Side-chain preferences of a minibinder against an archaeal cofactor biosynthesis protein

A lysine projecting from a helix, one turn from an arginine and beside a valine-rich strand, marks the binding site on the target, a dinitrogenase iron-molybdenum cofactor biosynthesis protein from Archaeoglobales. All structures and binding effects described here are computed, not measured.

The target sequence, possibly a single domain of the protein, is: MPKTLIYFFKILAHMRIAVPCEAPSLDSNVSMHFGRAPFFAIVDVENGEVVNVEFVRNPFEEHMPGQIPRFLHSLGVNAILAYGMGVKARMFFESFGIQVITGAYGRVRDVVKGFLTGTLELDLEWESREEFHRHHHY

The 83-residue starting binder is: SLEEELARLARQIEEVERAIAANTEAYKEARDEKDYLEASGASGGAIAAVKARISQLIDEKLDLFGKLVDLEARRDEVEAELQ

Predicted starting complex, target first:
């Protein structure tokens, strides 16, 4: 798998980062598709340091492409670290000014640390993986 | 009792919050040391050592926030049971 952090995001003095995850724990796995994630980890970062961690339940069992981006925007989220994401959802996140990183996988704590240290490993071929195809209708 | 558990949780939360504050101070010191070493042309070994310390401090802070989330969730459960 690629080990390169991609130059997709802007460094901000304050970031509120969403990470779609399988349980309300930093030890849980990043969800394969953000829209089906039962929870989002909400991580506040100031000047490269974590200053808060919360977990919010995904309020949508079925969603339209803009619902989750609007929800996260209403929480003040300005970045999302996700594995798989459809084109429409990405466009909605970006329209709210939420920076998007795709291909993030593994445990939430490791993704957050990798992001903070500039060592985040991304699966740049996430779109071709079998797991994403099960969620991505042809 | 539930009141005794709530008091215990409050003390544990305070301890974790103090540990987070201490970690924040150690991180700032390590970051400043790294910046100084890089600006002064220090050896690769010295820079690698301070980078390893920063990595350890990030791991520790994430562990502390994990504990804090768990303690706060338990506190909320106990408070709800006291309703």
């Amino acid at each position: 798998m690629p080990k390169t952090l991609i130059y997709f995001f802007k460094i901000l003095a304050h970031m509120r980062i969403a990470v779609p995850c399988e349980a309300p724990s930093l030890d849980s796995n990043v969800s394969m598709h953000f829209g089906r994630a039962p929870f989002f980890a909400i991580v506040d970062v100031e000047n490269g340091e974590v200053v808060n961690v919360e977990f919010v339940r995904n309020p949508f069992e079925e969603h339209m492409p803009g619902q989750i981006p609007r929800f996260l925007h209403s929480l003040g989220v300005n970045a999302i670290l996700a594995y798989g994401m459809g084109v429409k959802a990405r466009m909605f996140f970006e329209s709210f000014g939420i920076q998007v990183i795709t291909g993030a996988y593994g445990r939430v704590r490791d993704v957050v640390k990798g992001f903070l240290t500039g060592t985040l490993e991304l699966d740049l071929e996430w779109e071709s993986r079998e797991e994403f195809h099960r969620h991505h209708h042809y | 009792s539930l009141e005794e558990e709530l008091a215990r949780l409050a003390r544990q939360i305070e301890e974790v919050e103090r540990a987070i504050a201490a970690n924040t101070e150690a991180y700032k010191e390590a970051r400043d040391e790294k910046d100084y070493l890089e600006a002064s042309g220090a050896s690769g070994g010295a820079i690698a050592a301070v980078k390893a310390r920063i990595s350890q401090l990030i791991d520790e802070k994430l562990d502390l926030f994990g504990k804090l989330v768990d303690l706060e969730a338990r506190r909320d459960e106990v408070e709800a049971e006291l309703q």

Initially, the binder's second helix meets the target's helical Arg109 and Lys113 and the strand residues from Glu49 to Phe55, while its first helix reaches Glu49. Each step makes one or more swaps in the parent, the best design so far. Swaps always name binder residues.

For Ser55Glu, the model predicts impaired binding. The serine, in the second helix, hydrogen-bonds to target Lys113, whereas glutamate only rests against it. Despite the complementary charge, no salt bridge forms, perhaps because the longer side chain overshoots. The parent stays.

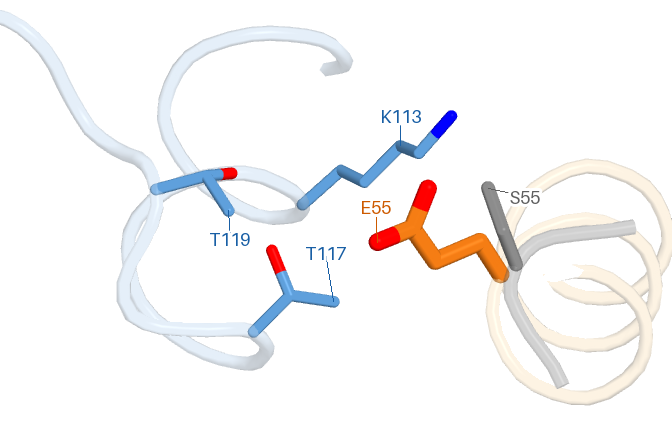
Ser55Glu beside target Lys113 and Thr117, with the old side chain gray, the new one orange and target residues blue. Here and below, any dashes link polar atoms that lie close in one sampled model; a bond that most other predictions lack is treated as absent in the text.

With Phe65Met, the binder is expected to grip the target less well. Both side chains lie along target Val50, Val51, Asn52 and Val53, and binder Lys61 even gains a hydrogen bond to the Val50 backbone. These contacts do not explain the loss, and the swap is dropped.

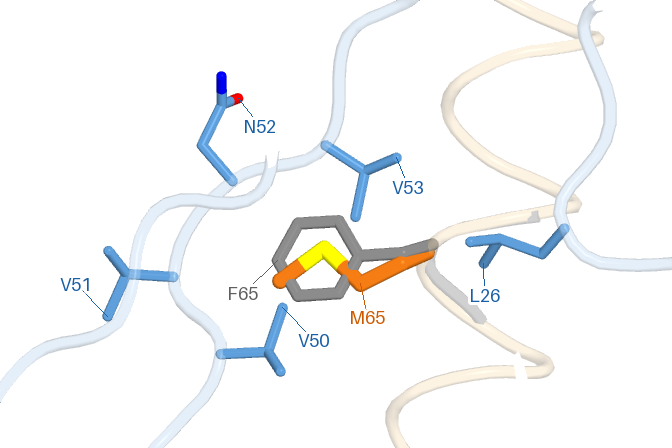
Phe65Met beside target Leu26 and Val50 to Val53.

For Arg31Gln/Ser55Lys/Phe65Met, the predicted outcome is a large loss of affinity. The model cannot place this variant reliably. In the parent, Arg31 of the first helix only grazes target Asn47 and Glu49. Replacing Ser55 with lysine may set like charges together at target Lys113, but the swaps cannot be judged separately, and none is kept.

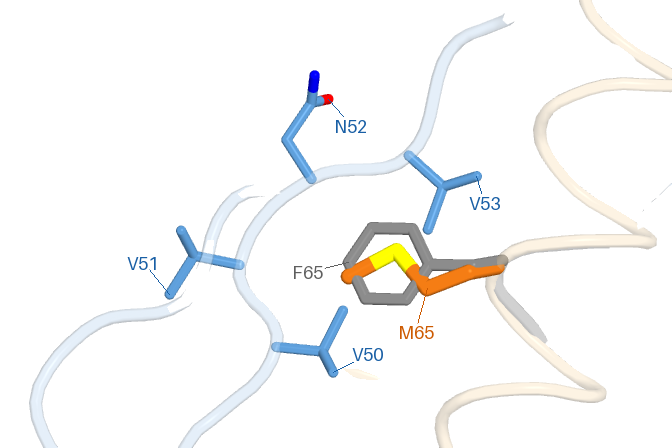
Phe65Met, one swap of this step, beside target Val50 to Val53.

The model gives Thr24Gln/Asp59Asn/Val69Thr severely impaired binding, again without a dependable complex. In the parent, Thr24 brushes target Glu49, Asp59 forms a salt bridge with Lys113, and Val69 covers Val53 and Phe55. Removing a charge and making a nonpolar contact polar are both plausible costs. The parent stands.

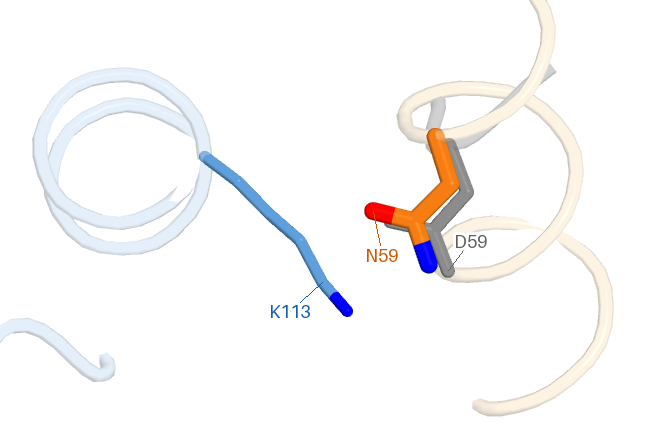
Asp59Asn beside target Lys113.

With Lys61Met/Phe65Arg/Gly66Asn, the binder is predicted to grip better. Met61 gives up the lysine's salt bridge to target Glu49 and keeps only glancing contact. Arg65 lies against target Val51 and Val53 and hydrogen-bonds to the Val51 backbone, which phenylalanine's ring cannot do. Where glycine scarcely reached target Leu26, Asn66 rests on it and hydrogen-bonds to its backbone and to Asp27. In the first helix, Thr24 gains a hydrogen bond to target Glu49, and Tyr27 one to the Gly48 backbone. The new polar contacts probably outweigh the lost bridge, though no single swap can take the credit. This variant becomes the parent.

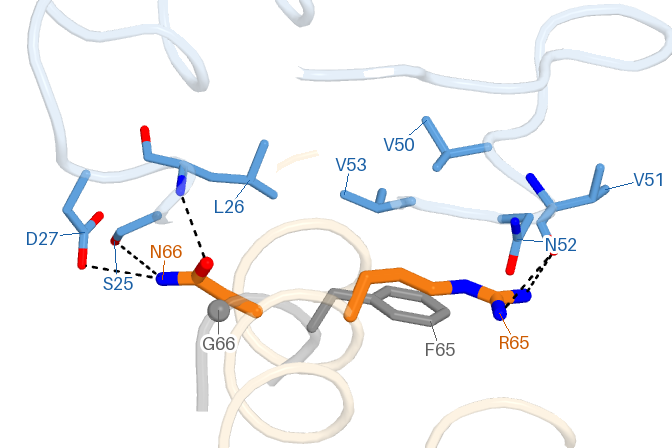
Phe65Arg and Gly66Asn beside target Leu26, Asp27 and Val50 to Val53.

For Ser55Arg, the predicted outcome is a loss of affinity. Arginine leans on target Thr117, and the hydrogen bond to Lys113 disappears. Since long side chains of either charge fare worse, serine's short reach seems to matter, and it is retained.

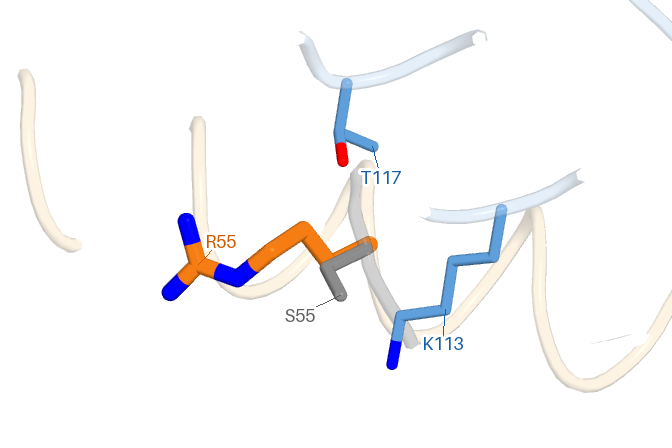
Ser55Arg beside target Lys113 and Thr117.

Modelling Arg65Leu indicates impaired binding. Leucine touches target Val50, Asn52 and Val53 but cannot hydrogen-bond to the Val51 backbone. Elsewhere, binder Arg31 loses its bond to the Asn47 backbone, Ile58 its contact with Leu116, and Asp59 its salt bridge to Arg109. Arginine, which stays, may therefore help seat the whole binder.

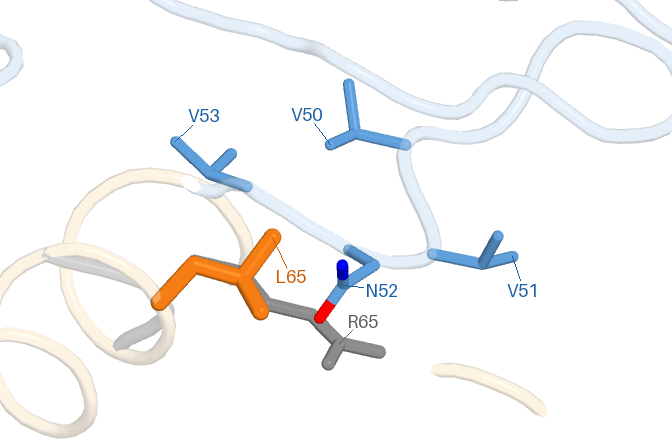
Arg65Leu beside target Val50 to Val53.

With Lys34Gly/Asp35Glu/Tyr36Trp, the computed grip is about the same. These first-helix positions make no lasting contact with the target before or after, which probably explains their tolerance. Binder Arg65 adds a contact with target Asn52 to no evident benefit, and the parent is unchanged.

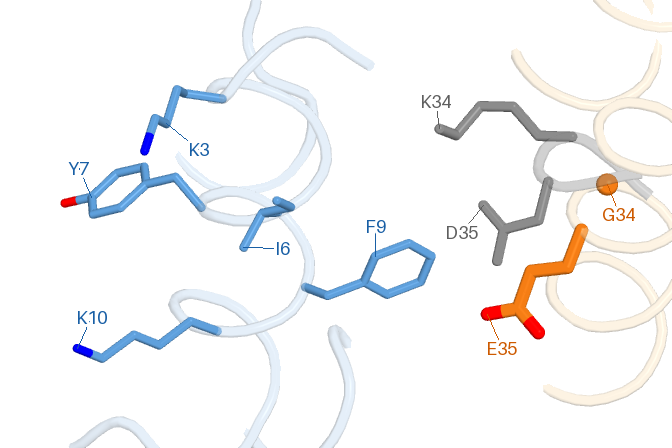
Asp35Glu and Lys34Gly with target Lys3, Ile6, Tyr7, Phe9 and Lys10.

For Arg65Tyr, the predicted outcome is a steep loss of affinity, with no trustworthy placement. Phenylalanine fitted here in the starting design, so ring size alone is an unlikely cause. Tyrosine may fail to reproduce arginine's bond to target Val51, or sit poorly beside binder Asn66. Arginine remains.

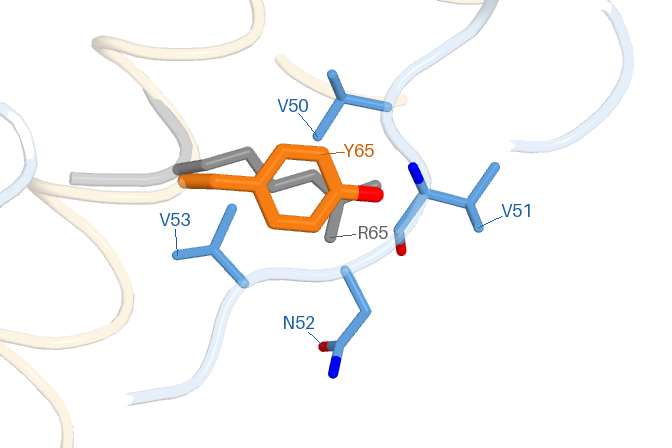
Arg65Tyr overlaid on the parent's pose, beside target Val50 to Val53.

For Asp59Phe, the model predicts greatly impaired binding and finds no convincing complex. In this parent, the aspartate forms salt bridges with target Arg109 and Lys113 and a backbone hydrogen bond to Arg109. An uncharged ring presumably leaves that positive patch without its partner, and the swap is discarded.

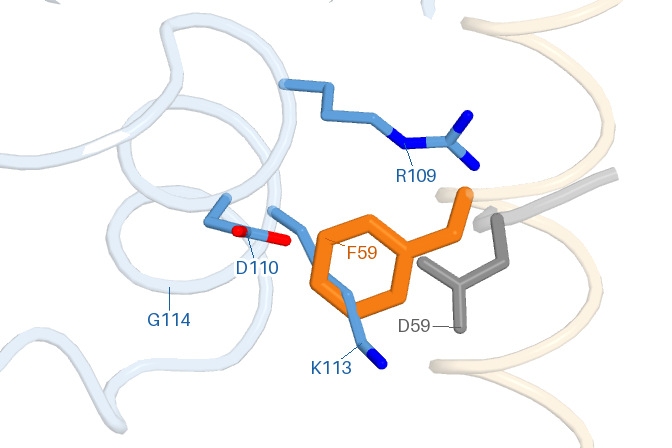
Asp59Phe overlaid on the parent's pose, beside target Arg109 and Lys113.

With Thr24Ser, the binder is expected to grip better. Serine keeps the hydrogen bond to target Glu49 while losing threonine's packing against it. Removing the methyl group may let the hydroxyl settle more comfortably, though the contacts alone do not account for the gain. This variant is the new parent.

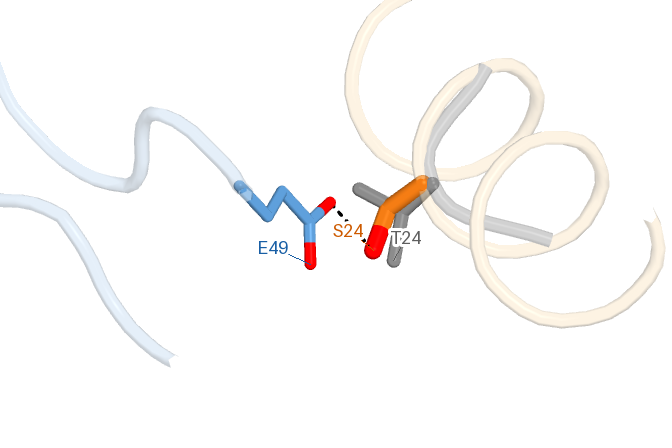
Thr24Ser beside target Glu49.

For Glu33Arg, the predicted outcome is essentially no change in affinity. Neither residue holds a contact with the target, so reversing the charge at this first-helix position appears immaterial. The swap is not carried forward.

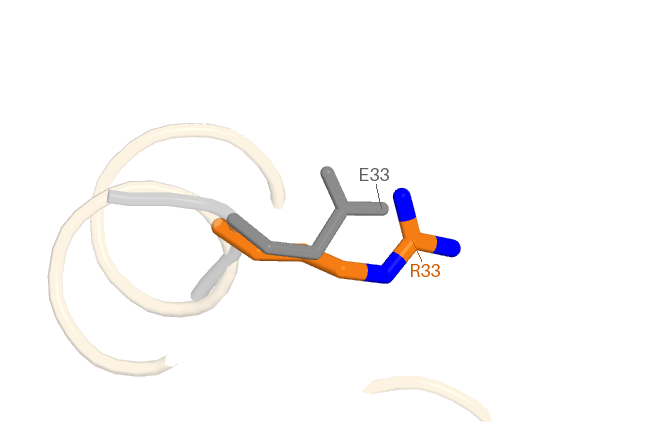
Glu33Arg, with no target residue near enough to be drawn.

Modelled on the Ser24 parent, Arg65Tyr gives severely impaired binding. The binder adopts a different pose, with tyrosine against target Ala23, Pro24 and Ser25, away from arginine's partners Val51 and Val53. This supports the inference that arginine helps hold the helix on the strand, and the parent stays.

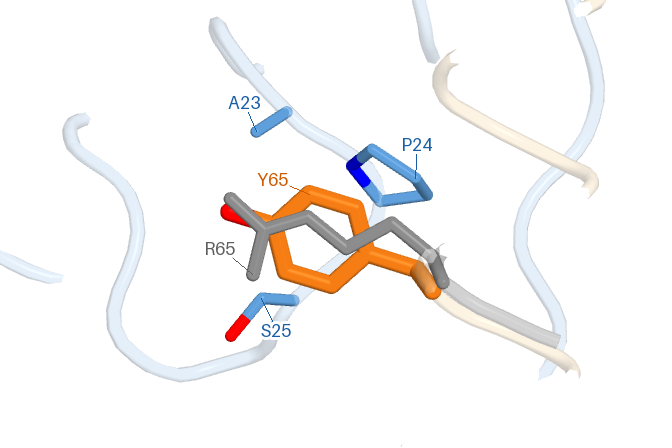
Arg65Tyr beside target Ala23, Pro24 and Ser25, with the parent overlaid on the variant's pose.

With Asp59Leu, the predicted grip is far weaker, and the binder's position is uncertain. Leucine is close to aspartate in shape but cannot form its salt bridge with target Lys113. Together with the phenylalanine result, this points to lost charge more than added bulk. Aspartate is kept.

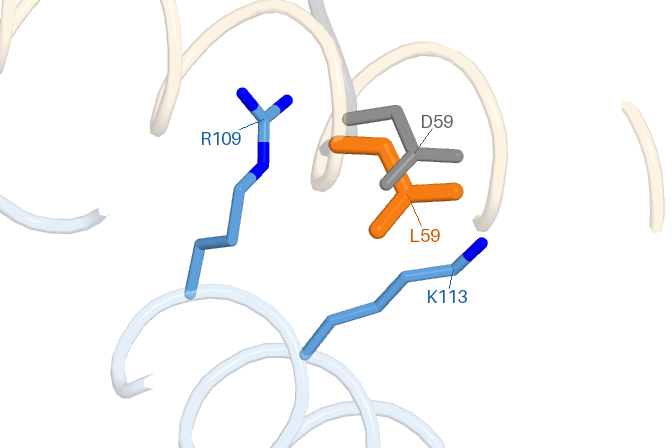
Asp59Leu overlaid on the parent's pose, beside target Arg109 and Lys113.

For Leu62Ala/Asp63Tyr/Arg65Asn, the predicted outcome is a large loss of affinity, and no reliable complex emerges. In the parent, Leu62 sits among target Leu26, Val50, Arg109 and Lys113, Asp63 forms a salt bridge with Arg109, and Arg65 bonds to the Val51 backbone. Alanine probably leaves a gap, tyrosine lacks the charge and asparagine may fall short. Their shares are unresolved, and all are dropped.

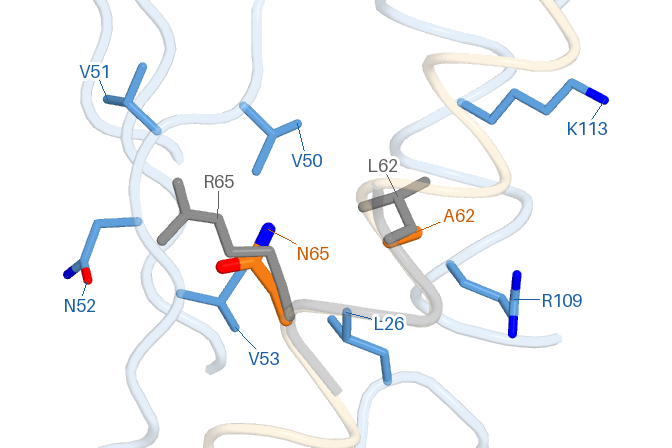
Arg65Asn and Leu62Ala overlaid on the parent's pose, beside target Leu26, Val50 to Val53, Arg109 and Lys113.

For Arg31Lys/Arg65Met/Val69Thr, the model predicts greatly impaired binding. Lys31 merely skims target Asn47, whose backbone arginine had bonded. Met65 spans Val50 to Val53 without the bond to Val51, and Thr69 keeps Phe55 but loses Val53. Binder Leu62 also parts from Lys113. These losses may well compound one another, and the parent stands.

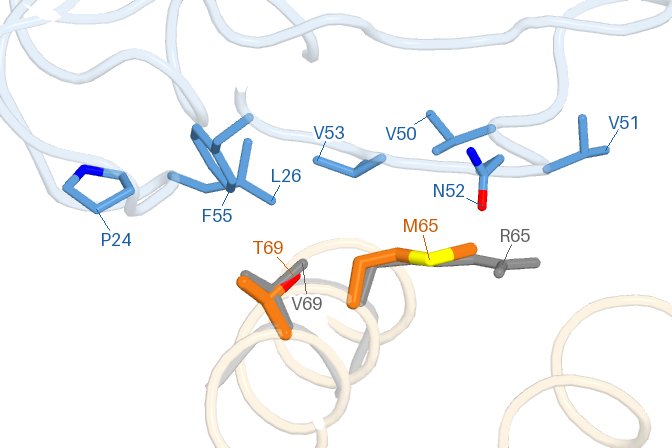
Arg65Met and Val69Thr beside target Val50 to Val53 and Phe55.

With Leu62Phe, the binder is expected to grip about as well. The ring keeps target Leu26, Arg109 and Lys113 and exchanges Val50 for Val112. Binder Arg31 gains a bond to the Gly48 backbone, while Tyr27 loses one to the Asn47 backbone and Val69 leaves Val53. The changes seem to cancel, and leucine stays.

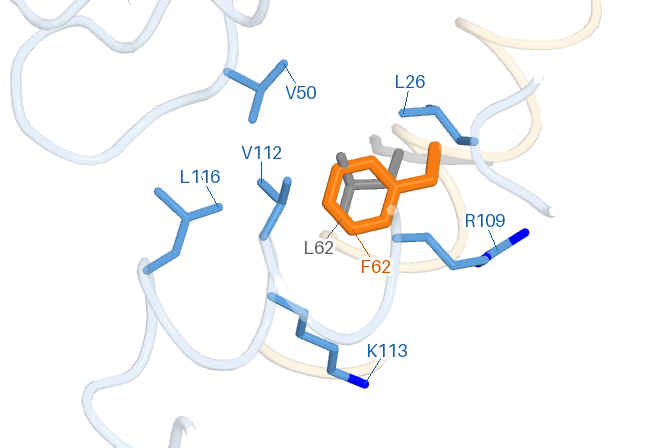
Leu62Phe beside target Leu26, Val50, Arg109, Val112 and Lys113.

The best design overall carries Thr24Ser/Lys61Met/Phe65Arg/Gly66Asn. It is predicted to bind far better than the starting binder, through a confidently modelled interface.

Its sequence is: SLEEELARLARQIEEVERAIAANSEAYKEARDEKDYLEASGASGGAIAAVKARISQLIDEMLDLRNKLVDLEARRDEVEAELQ

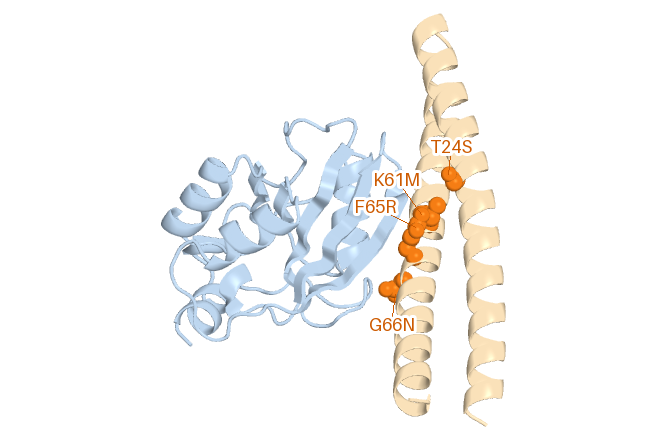
The final complex, with the target pale blue, the binder pale orange and side chains that differ from the start as orange spheres.

Against the target's helix, the predictions favor aspartate at binder position 59 and a short hydrogen-bonding serine at 55, both addressing Lys113. Leucine or phenylalanine serves at 62, between the target's helix and strand. Along the strand, they favor arginine at 65, which combines packing with a bond to the Val51 backbone, and serine over threonine at 24, facing Glu49. Less directly tested are binder Asn66 at the Leu26 and Asp27 loop, Asp63 at Arg109, nonpolar Ile58 and Val69, and Tyr27 and Arg31 on the Asn47 and Gly48 loop. Positions 33 to 36 appear tolerant. The predictions argue against long charged residues at 55, hydrophobic ones at 59, and trading the arginine at 65 for leucine or tyrosine, however nonpolar the valine-rich strand may look.